The target is a fibronectin type-III domain-containing protein.

Target sequence: MKLKHLFYIFPAFLASNVLLSACKEFIEPSIAKRQVTLEAPANQYQSTKYTINFWWDGVEDALAYRLQVVTPGFDSIGGLILDTLVKDIKFTSTLEPGNYQWRVRAENGSSQTAYSPARSFIIEQSSLTNQTVTLSSPSNNTSTSVNAALFKWNSLYGATKYQVEIDTNNFANEDALVYNQVVPGLQVNFTFPKDQVYGWRVRAENETEQSKWSAINYVTYQLPLPAQVSLVSPAAGSSVSLPVQLSWNSVTGVPGYRLYVFKSDSTTLYSNSFPVTVNSTGYSFNLGVTGEKIYWKVSALNASGKEGKASALRNFVLF

Starting minibinder sequence: MDEYEEMLKELNEAITEGKFEEIIKEIEEDYPEVAERLKEISGLDENERELAGMDLYRELKKQR

A model of the two together, with the target as the first chain:
Amino acid sequence: MKLKHLFYIFPAFLASNVLLSACKEFIEPSIAKRQVTLEAPANQYQSTKYTINFWWDGVEDALAYRLQVVTPGFDSIGGLILDTLVKDIKFTSTLEPGNYQWRVRAENGSSQTAYSPARSFIIEQSSLTNQTVTLSSPSNNTSTSVNAALFKWNSLYGATKYQVEIDTNNFANEDALVYNQVVPGLQVNFTFPKDQVYGWRVRAENETEQSKWSAINYVTYQLPLPAQVSLVSPAAGSSVSLPVQLSWNSVTGVPGYRLYVFKSDSTTLYSNSFPVTVNSTGYSFNLGVTGEKIYWKVSALNASGKEGKASALRNFVLF
Amino acid sequence: MDEYEEMLKELNEAITEGKFEEIIKEIEEDYPEVAERLKEISGLDENERELAGMDLYRELKKQR
Repeated sequence: MKLKHLFYIFPAFLASNVLLSACKEFIEPSIAKRQVTLEAPANQYQSTKYTINFWWDGVEDALAYRLQVVTPGFDSIGGLILDTLVKDIKFTSTLEPGNYQWRVRAENGSSQTAYSPARSFIIEQSSLTNQTVTLSSPSNNTSTSVNAALFKWNSLYGATKYQVEIDTNNFANEDALVYNQVVPGLQVNFTFPKDQVYGWRVRAENETEQSKWSAINYVTYQLPLPAQVSLVSPAAGSSVSLPVQLSWNSVTGVPGYRLYVFKSDSTTLYSNSFPVTVNSTGYSFNLGVTGEKIYWKVSALNASGKEGKASALRNFVLF
Repeated sequence: MDEYEEMLKELNEAITEGKFEEIIKEIEEDYPEVAERLKEISGLDENERELAGMDLYRELKKQR
């Protein structure tokens, strides 16, 4: 009886000590006395470009930064242009011509710095030909298994329409693009005709002018690889007679399978007939002679003909 | 004050203003490895080169 009470007390004591340590590790340092140093744009920067890259130095123990941009300034705010939480030390925005001030503070879960000293900048109106469209989504080097995507970009002051190009050959031939449309909005839907990498770019236009092309973003459309196949029969290492009925479990949603049959070394294909593609979950193997040890495996194929992870390698012996 | 810190300040301003050829010429004798990286960056599209240039600036600042 007394020994049972000792066991209950011991577990509770260990759990209590772990909880106290975990609580101390959750106490977040205060950053209230730290400062954010702005890097770019410089104070009183004058830009003829509408796209502005905001940069600042990281603050130790910060989780995010609040970027504010106002017009014309913080002393007499006419408009709050940006008030956004940024998890990086940089932010890109496309603005209209005007006078602006900006500032940044660092934040964590329990505290925040003061805002940095504000910086002023001016965006001067200039020709659309000096401007570049910034792309919004898909992000550069995105991969998707969905056969369509919404391609979005940011507006430019003075633009009335946008030319959108999508291609698979780095725009080498303007007459052979995969997609080329002029639209008044800030997005297009595009259905991918096949699994590959697509580059896309946008340029702004008005009645008399065209901007520079945007940077090229890339998106890869690729169907998901099928699940691994599990084999059914013959059992591993079994002795069987011809014809051998090879069978495996189906994989949901696949159009077919690829069967590999190997010689006794487990690596050399048994004949020029292998690998073979089949639409069913079985194959009648009718080759070889008594005494041969034969290895085999199966993978599923997706609609693009790509193989998933193959089954385990299995063998049987002909008798 | 510090020659390296002064180079970093000039680099920041030149990258923001898109004056890559000017800053490359200015620093190539004293900082040839930085100049070579800037030459590669200067061949990018206008917005990409500014972003890549600021990435280089941050890398150089961390080396202090």

All structures and outcomes here are computed, with each verdict resting on how a predicted interface scores and none on an experiment.

## Variant 1

What does Glu46→Gln do in the binder's fourth helix?

Result: The variant scores below the starting design, which remains the running best. Glu46 lies against target Lys49 and forms salt bridges with it and Lys212. With glutamine, the model cannot place the binder reliably, probably because a neutral amide pairs less well with two lysines.

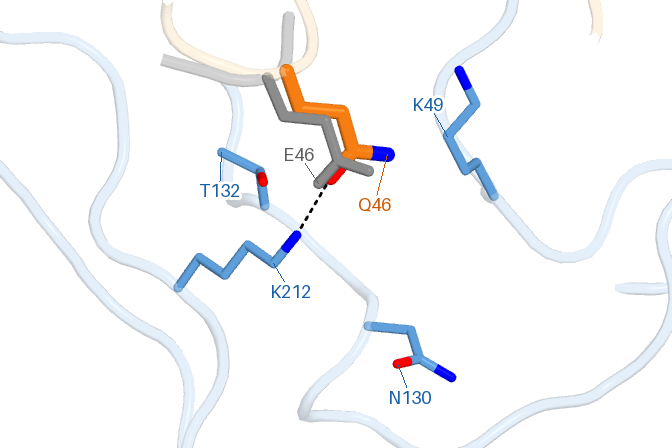
Glu46→Gln near target Lys49 and Lys212, with the old side chain gray, the new one orange and target residues blue. Only one of the repeated predictions is pictured each time, with dashes for its possible hydrogen bonds; the discussion ignores those that don't recur across predictions.

## Variant 2

How do Met54→Leu and Lys61→Asn, both in helix 4, fare together?

Result: The pair is predicted to impair binding severely and is dropped. Met54 rests on target Trp55, while Lys61 forms salt bridges with target Glu39 and Asp57. The variant's placement is uncertain. Leucine's branching or the lost positive charge could be responsible, but the effects cannot be separated.

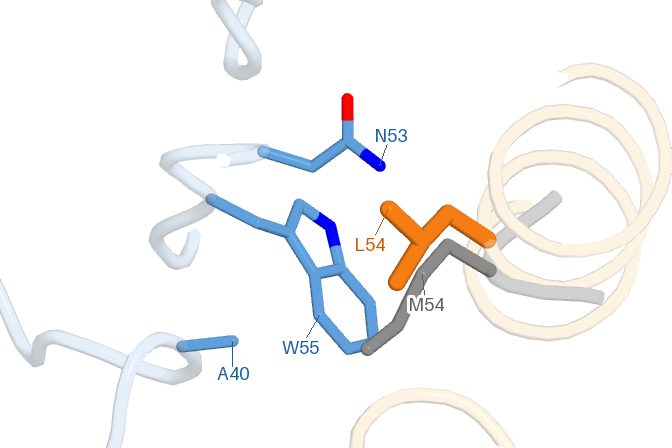
Met54→Leu beside target Ala40, Asn53 and Trp55.

## Variant 3

What follows from Asn47→Val in helix 4?

Result: By the model, this binder is far less likely to bind, so Asn47 stays. The asparagine hydrogen-bonds to Asn53 on a target strand. Valine's side chain cannot make that bond, which may be why no dependable binding arrangement emerges.

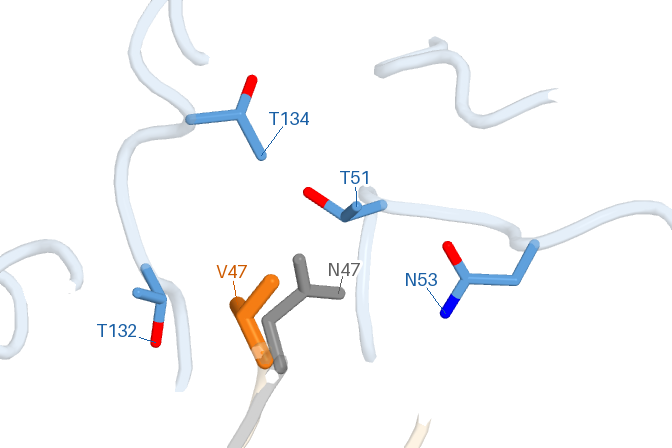
Asn47→Val, overlaid on the earlier design's pose, near target Thr51 and Asn53.

## Variant 4

How does Thr16→Asn in helix 1 compare with the running best?

Result: It is far inferior by the score and is discarded. Thr16 sits against target Tyr45 and also shares a hydrogen bond with it through backbone. The variant has no well-defined docking. Asparagine keeps a backbone but lacks threonine's methyl group, so a poorer fit against the ring is a plausible cause.

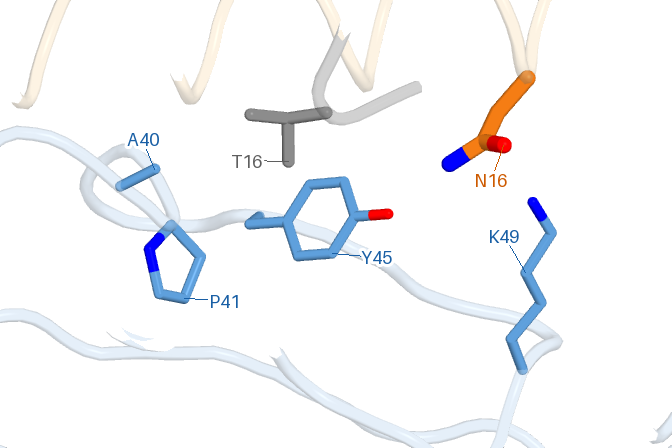
Thr16→Asn, overlaid on the earlier design's pose, near target Tyr45 and Pro41.

## Variant 5

What is the effect of Leu51→Asn in helix 4?

Result: The edit is expected to reduce affinity sharply, and leucine is retained. Leu51 presses against target Asn53. Although asparagine could in principle hydrogen-bond there, the model finds no convincing complex, suggesting that leucine's shape and nonpolar surface matter.

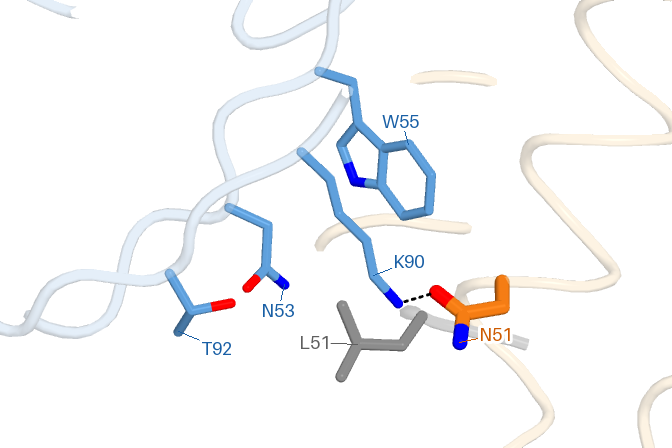
Leu51→Asn among target Asn53, Trp55, Lys90 and Thr92.

## Variant 6

What happens with Tyr57→Phe in helix 4?

Result: The variant scores about level with the running best and does not replace it. Tyr57 both hydrogen-bonds to target Glu39 and leans against it. Phenylalanine loses the bond but keeps the ring contact, so the hydroxyl appears to add little.

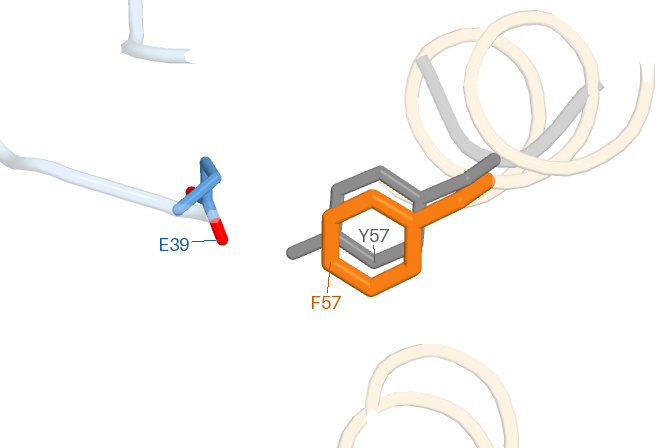
Tyr57→Phe next to target Glu39.

## Variant 7

Where does Glu46→Asp leave the design?

Result: This edit is predicted to improve binding, and the variant becomes the running best. Aspartate keeps both salt bridges, to target Lys49 and Lys212, while giving up glutamate's packing against Lys49. Together with the glutamine variant, this points to charge as the main requirement. The shorter chain may lose less flexibility on binding, though the contacts alone do not explain the gain.

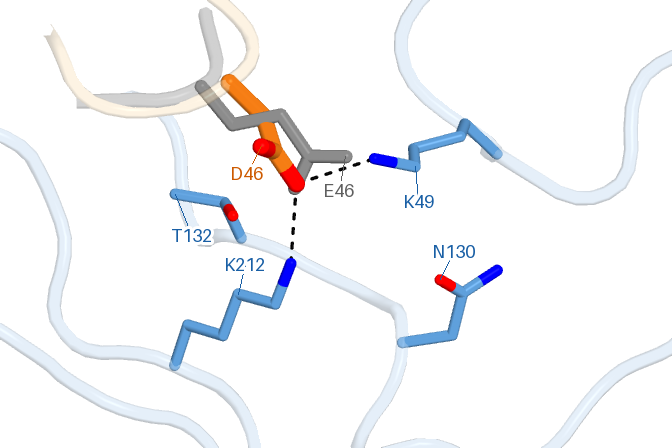
Glu46→Asp near target Lys49 and Lys212.

## Variant 8

With Asp46 in place, what does Asn47→Gln do?

Result: It scores below the running best and is set aside. Glutamine still hydrogen-bonds to target Asn53, so no lost bond accounts for the decline. Its extra methylene may make that bond harder to form in a comfortable geometry.

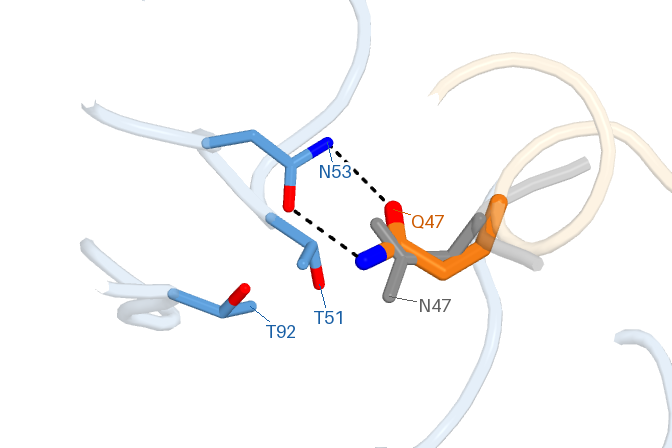
Asn47→Gln near target Thr51, Asn53 and Thr92.

## Variant 9

How does Asn47→Leu fare at the same position?

Result: A large loss of affinity is predicted, and Asn47 again stays. Leucine is close to asparagine in size but cannot hydrogen-bond to target Asn53 through its side chain, and the binder's position becomes doubtful. Both nonpolar replacements cost more than glutamine, suggesting a need for a polar group, preferably with asparagine's reach.

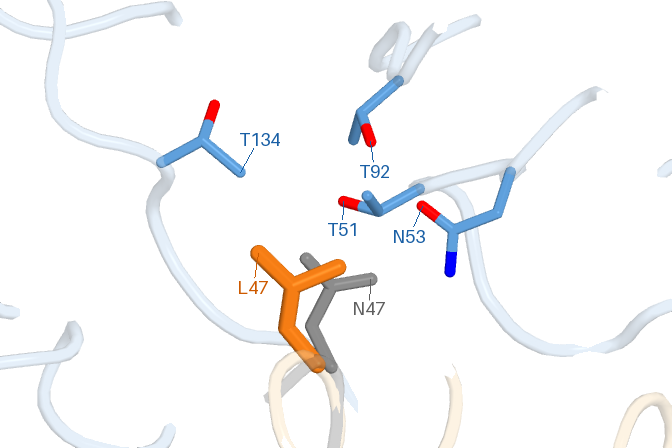
Asn47→Leu near target Thr51, Asn53 and Thr92.

## Variant 10

What comes of Leu51→Phe?

Result: The variant falls far below the running best in score and is not kept. Leucine's contact with target Asn53 gives way to a complex the model cannot resolve with confidence. Since both a polar amide and a larger ring do poorly, the site seems to favor a medium-sized aliphatic side chain.

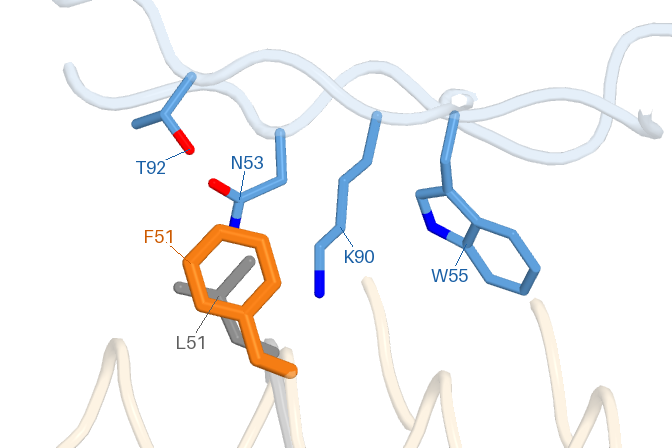
Leu51→Phe among target Asn53, Trp55, Lys90 and Thr92.

## Variant 11

What does Asn12→Val change in helix 1?

Result: The model rates this variant less likely to bind, and it is dropped. Asn12 hydrogen-bonds to target Glu39, whereas valine only grazes it. Elsewhere, binder Met54 gains contact with target Asn53 and binder Tyr57 with target Trp55, but these apparently do not make up for the lost bond.

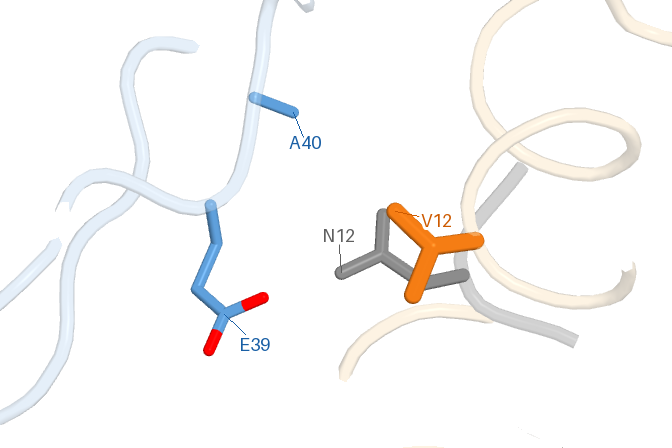
Asn12→Val beside target Glu39 and Ala40.

## Variant 12

How does the binder respond to Lys61→Val?

Result: Predicted binding is greatly impaired, so lysine remains. Lys61 bridges two acidic loop residues of the target, Glu39 and Asp57. Valine has neither the charge nor the reach for this, a likely reason the binder has no settled position. The lost lysine could also have contributed in variant 2.

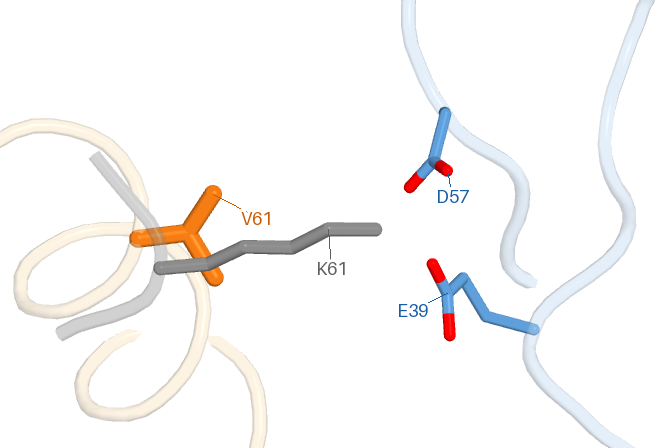
Lys61→Val near target Glu39 and Asp57.

## Variant 13

What do Glu48→Ala and Tyr57→Phe do together in helix 4?

Result: The combination is much inferior by the score, and neither edit is adopted. Glu48 has no persistent target contact, while Tyr57 touches and hydrogen-bonds to target Glu39. The variant's docking is unreliable. Tyr57→Phe alone made little difference before Asp46 was introduced, so suspicion falls on Glu48→Ala or on the combination, but the contacts offer no explanation.

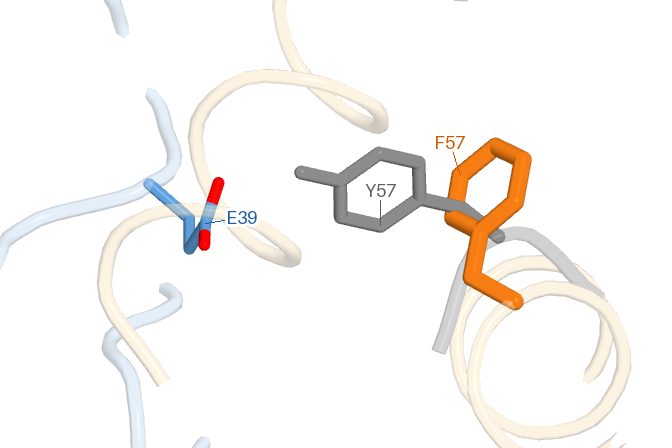
Tyr57→Phe, overlaid on the earlier design's pose, next to target Glu39.

## Variant 14

What is the outcome of Glu17→Leu in helix 1 with Met54→Leu?

Result: These edits are expected to reduce affinity greatly, and both are discarded. Glu17 only brushes target Tyr45, and Met54 lies on target Trp55. No trustworthy complex is predicted for the variant. Both variants carrying Leu54 do badly, hinting that methionine's flexible chain suits the tryptophan better, but neither isolates that edit.

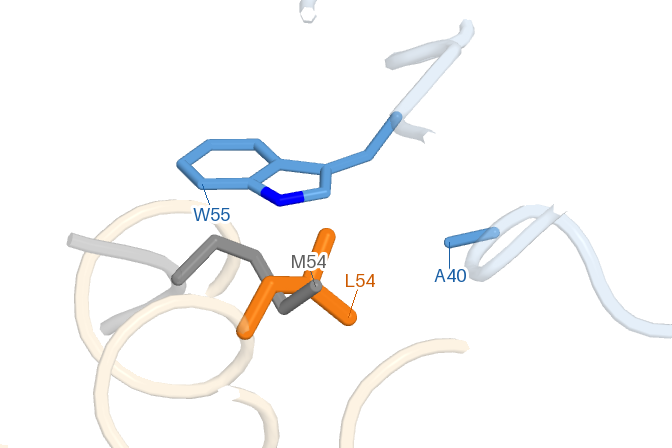
Met54→Leu beside target Ala40 and Trp55.

## Variant 15

How do Asn12→Gln in helix 1 and Glu50→Gln in helix 4 fare as a pair?

Result: They score far below the running best and are not carried forward. Asn12 hydrogen-bonds to target Glu39, and Glu50 both hydrogen-bonds to and rests against target Asn53. Glutamine can form hydrogen bonds at either site, yet the binder's placement becomes unclear. Extra length at position 12 or lost charge at position 50 may be the cause.

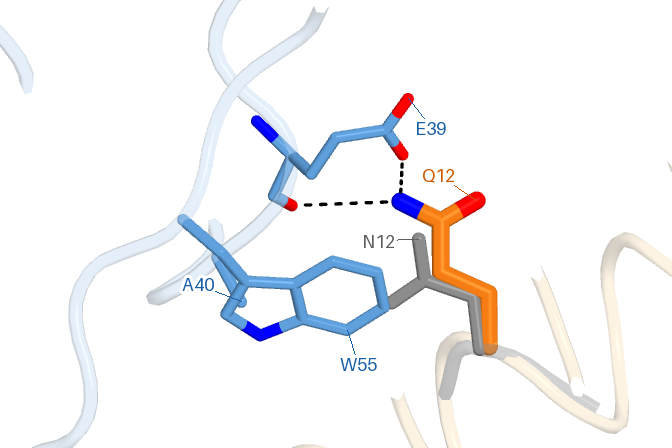
Asn12→Gln near target Glu39, Ala40 and Trp55.

## Variant 16

What follows from Ser42→Thr in helix 3 with Arg58→Met in helix 4?

Result: The pair is expected to enhance affinity greatly, making this the new running best. Position 42 has no lasting target contact before or after. Arg58 lies against target Trp55 and Ile89, whereas methionine keeps Trp55 and trades Ile89 for Glu39. An uncharged, flexible chain may fit the tryptophan's surroundings better. That makes Met58 the likelier contributor, although an indirect effect of Thr42 cannot be excluded.

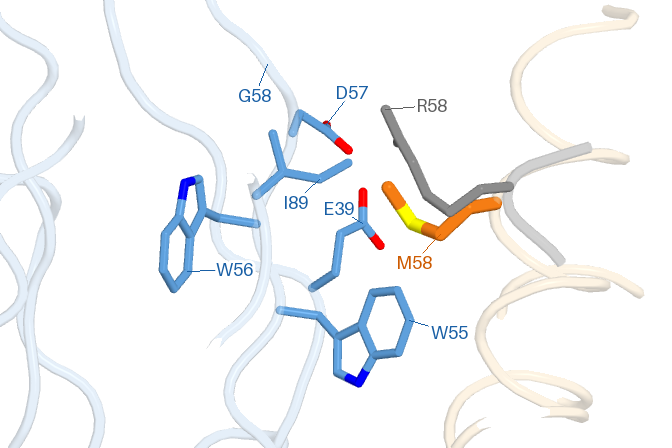
Arg58→Met among target Glu39, Trp55 and Ile89.

## The overall best design

Variant 16 is the overall best, carrying Ser42→Thr, Glu46→Asp and Arg58→Met. It scores far above the starting design, and its interface is predicted with confidence.

Final sequence: MDEYEEMLKELNEAITEGKFEEIIKEIEEDYPEVAERLKEITGLDDNERELAGMDLYMELKKQR

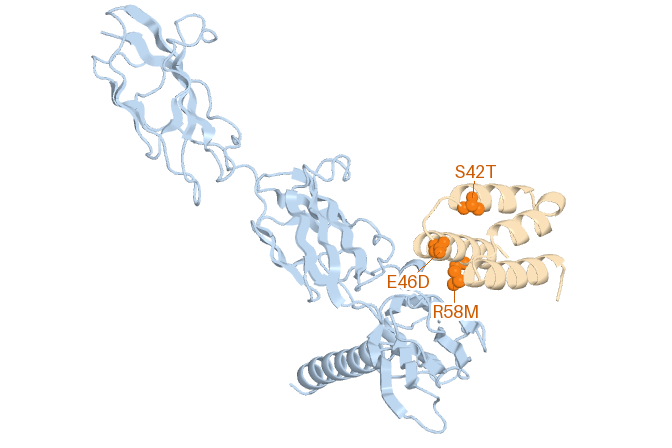
The final complex, with the target pale blue, the binder pale orange and the side chains that differ from the start as orange spheres.

## What the predictions favor

Helix 4 carries most of the modelled interface, with charged residues toward either end. The predictions favor an acid at binder position 46, preferably aspartate, facing target Lys49 and Lys212, and lysine at 61, facing target Glu39 and Asp57. Binder Asp55 also pairs with target Lys90, though its importance is untested.

Between these ends, target Asn53 takes hydrogen bonds from binder Asn47 and Glu50, and target Trp55 is covered by binder Leu51, Met54 and Met58. The model prefers a short amide at 47 and leucine at 51. Support for Glu50 and the two methionines comes only from paired edits, as does the case for keeping Glu48, which touches target Ala215 in the final design. At 57, either tyrosine or phenylalanine can supply a ring against target Glu39. In helix 1, the predictions favor Asn12 hydrogen-bonding to target Glu39 and Thr16 beside target Tyr45.

By the model, a designer should avoid removing the charge at 46 or 61, putting nonpolar side chains at 12 or 47, lengthening the amide at 47, placing asparagine at 16, or making 51 polar or aromatic.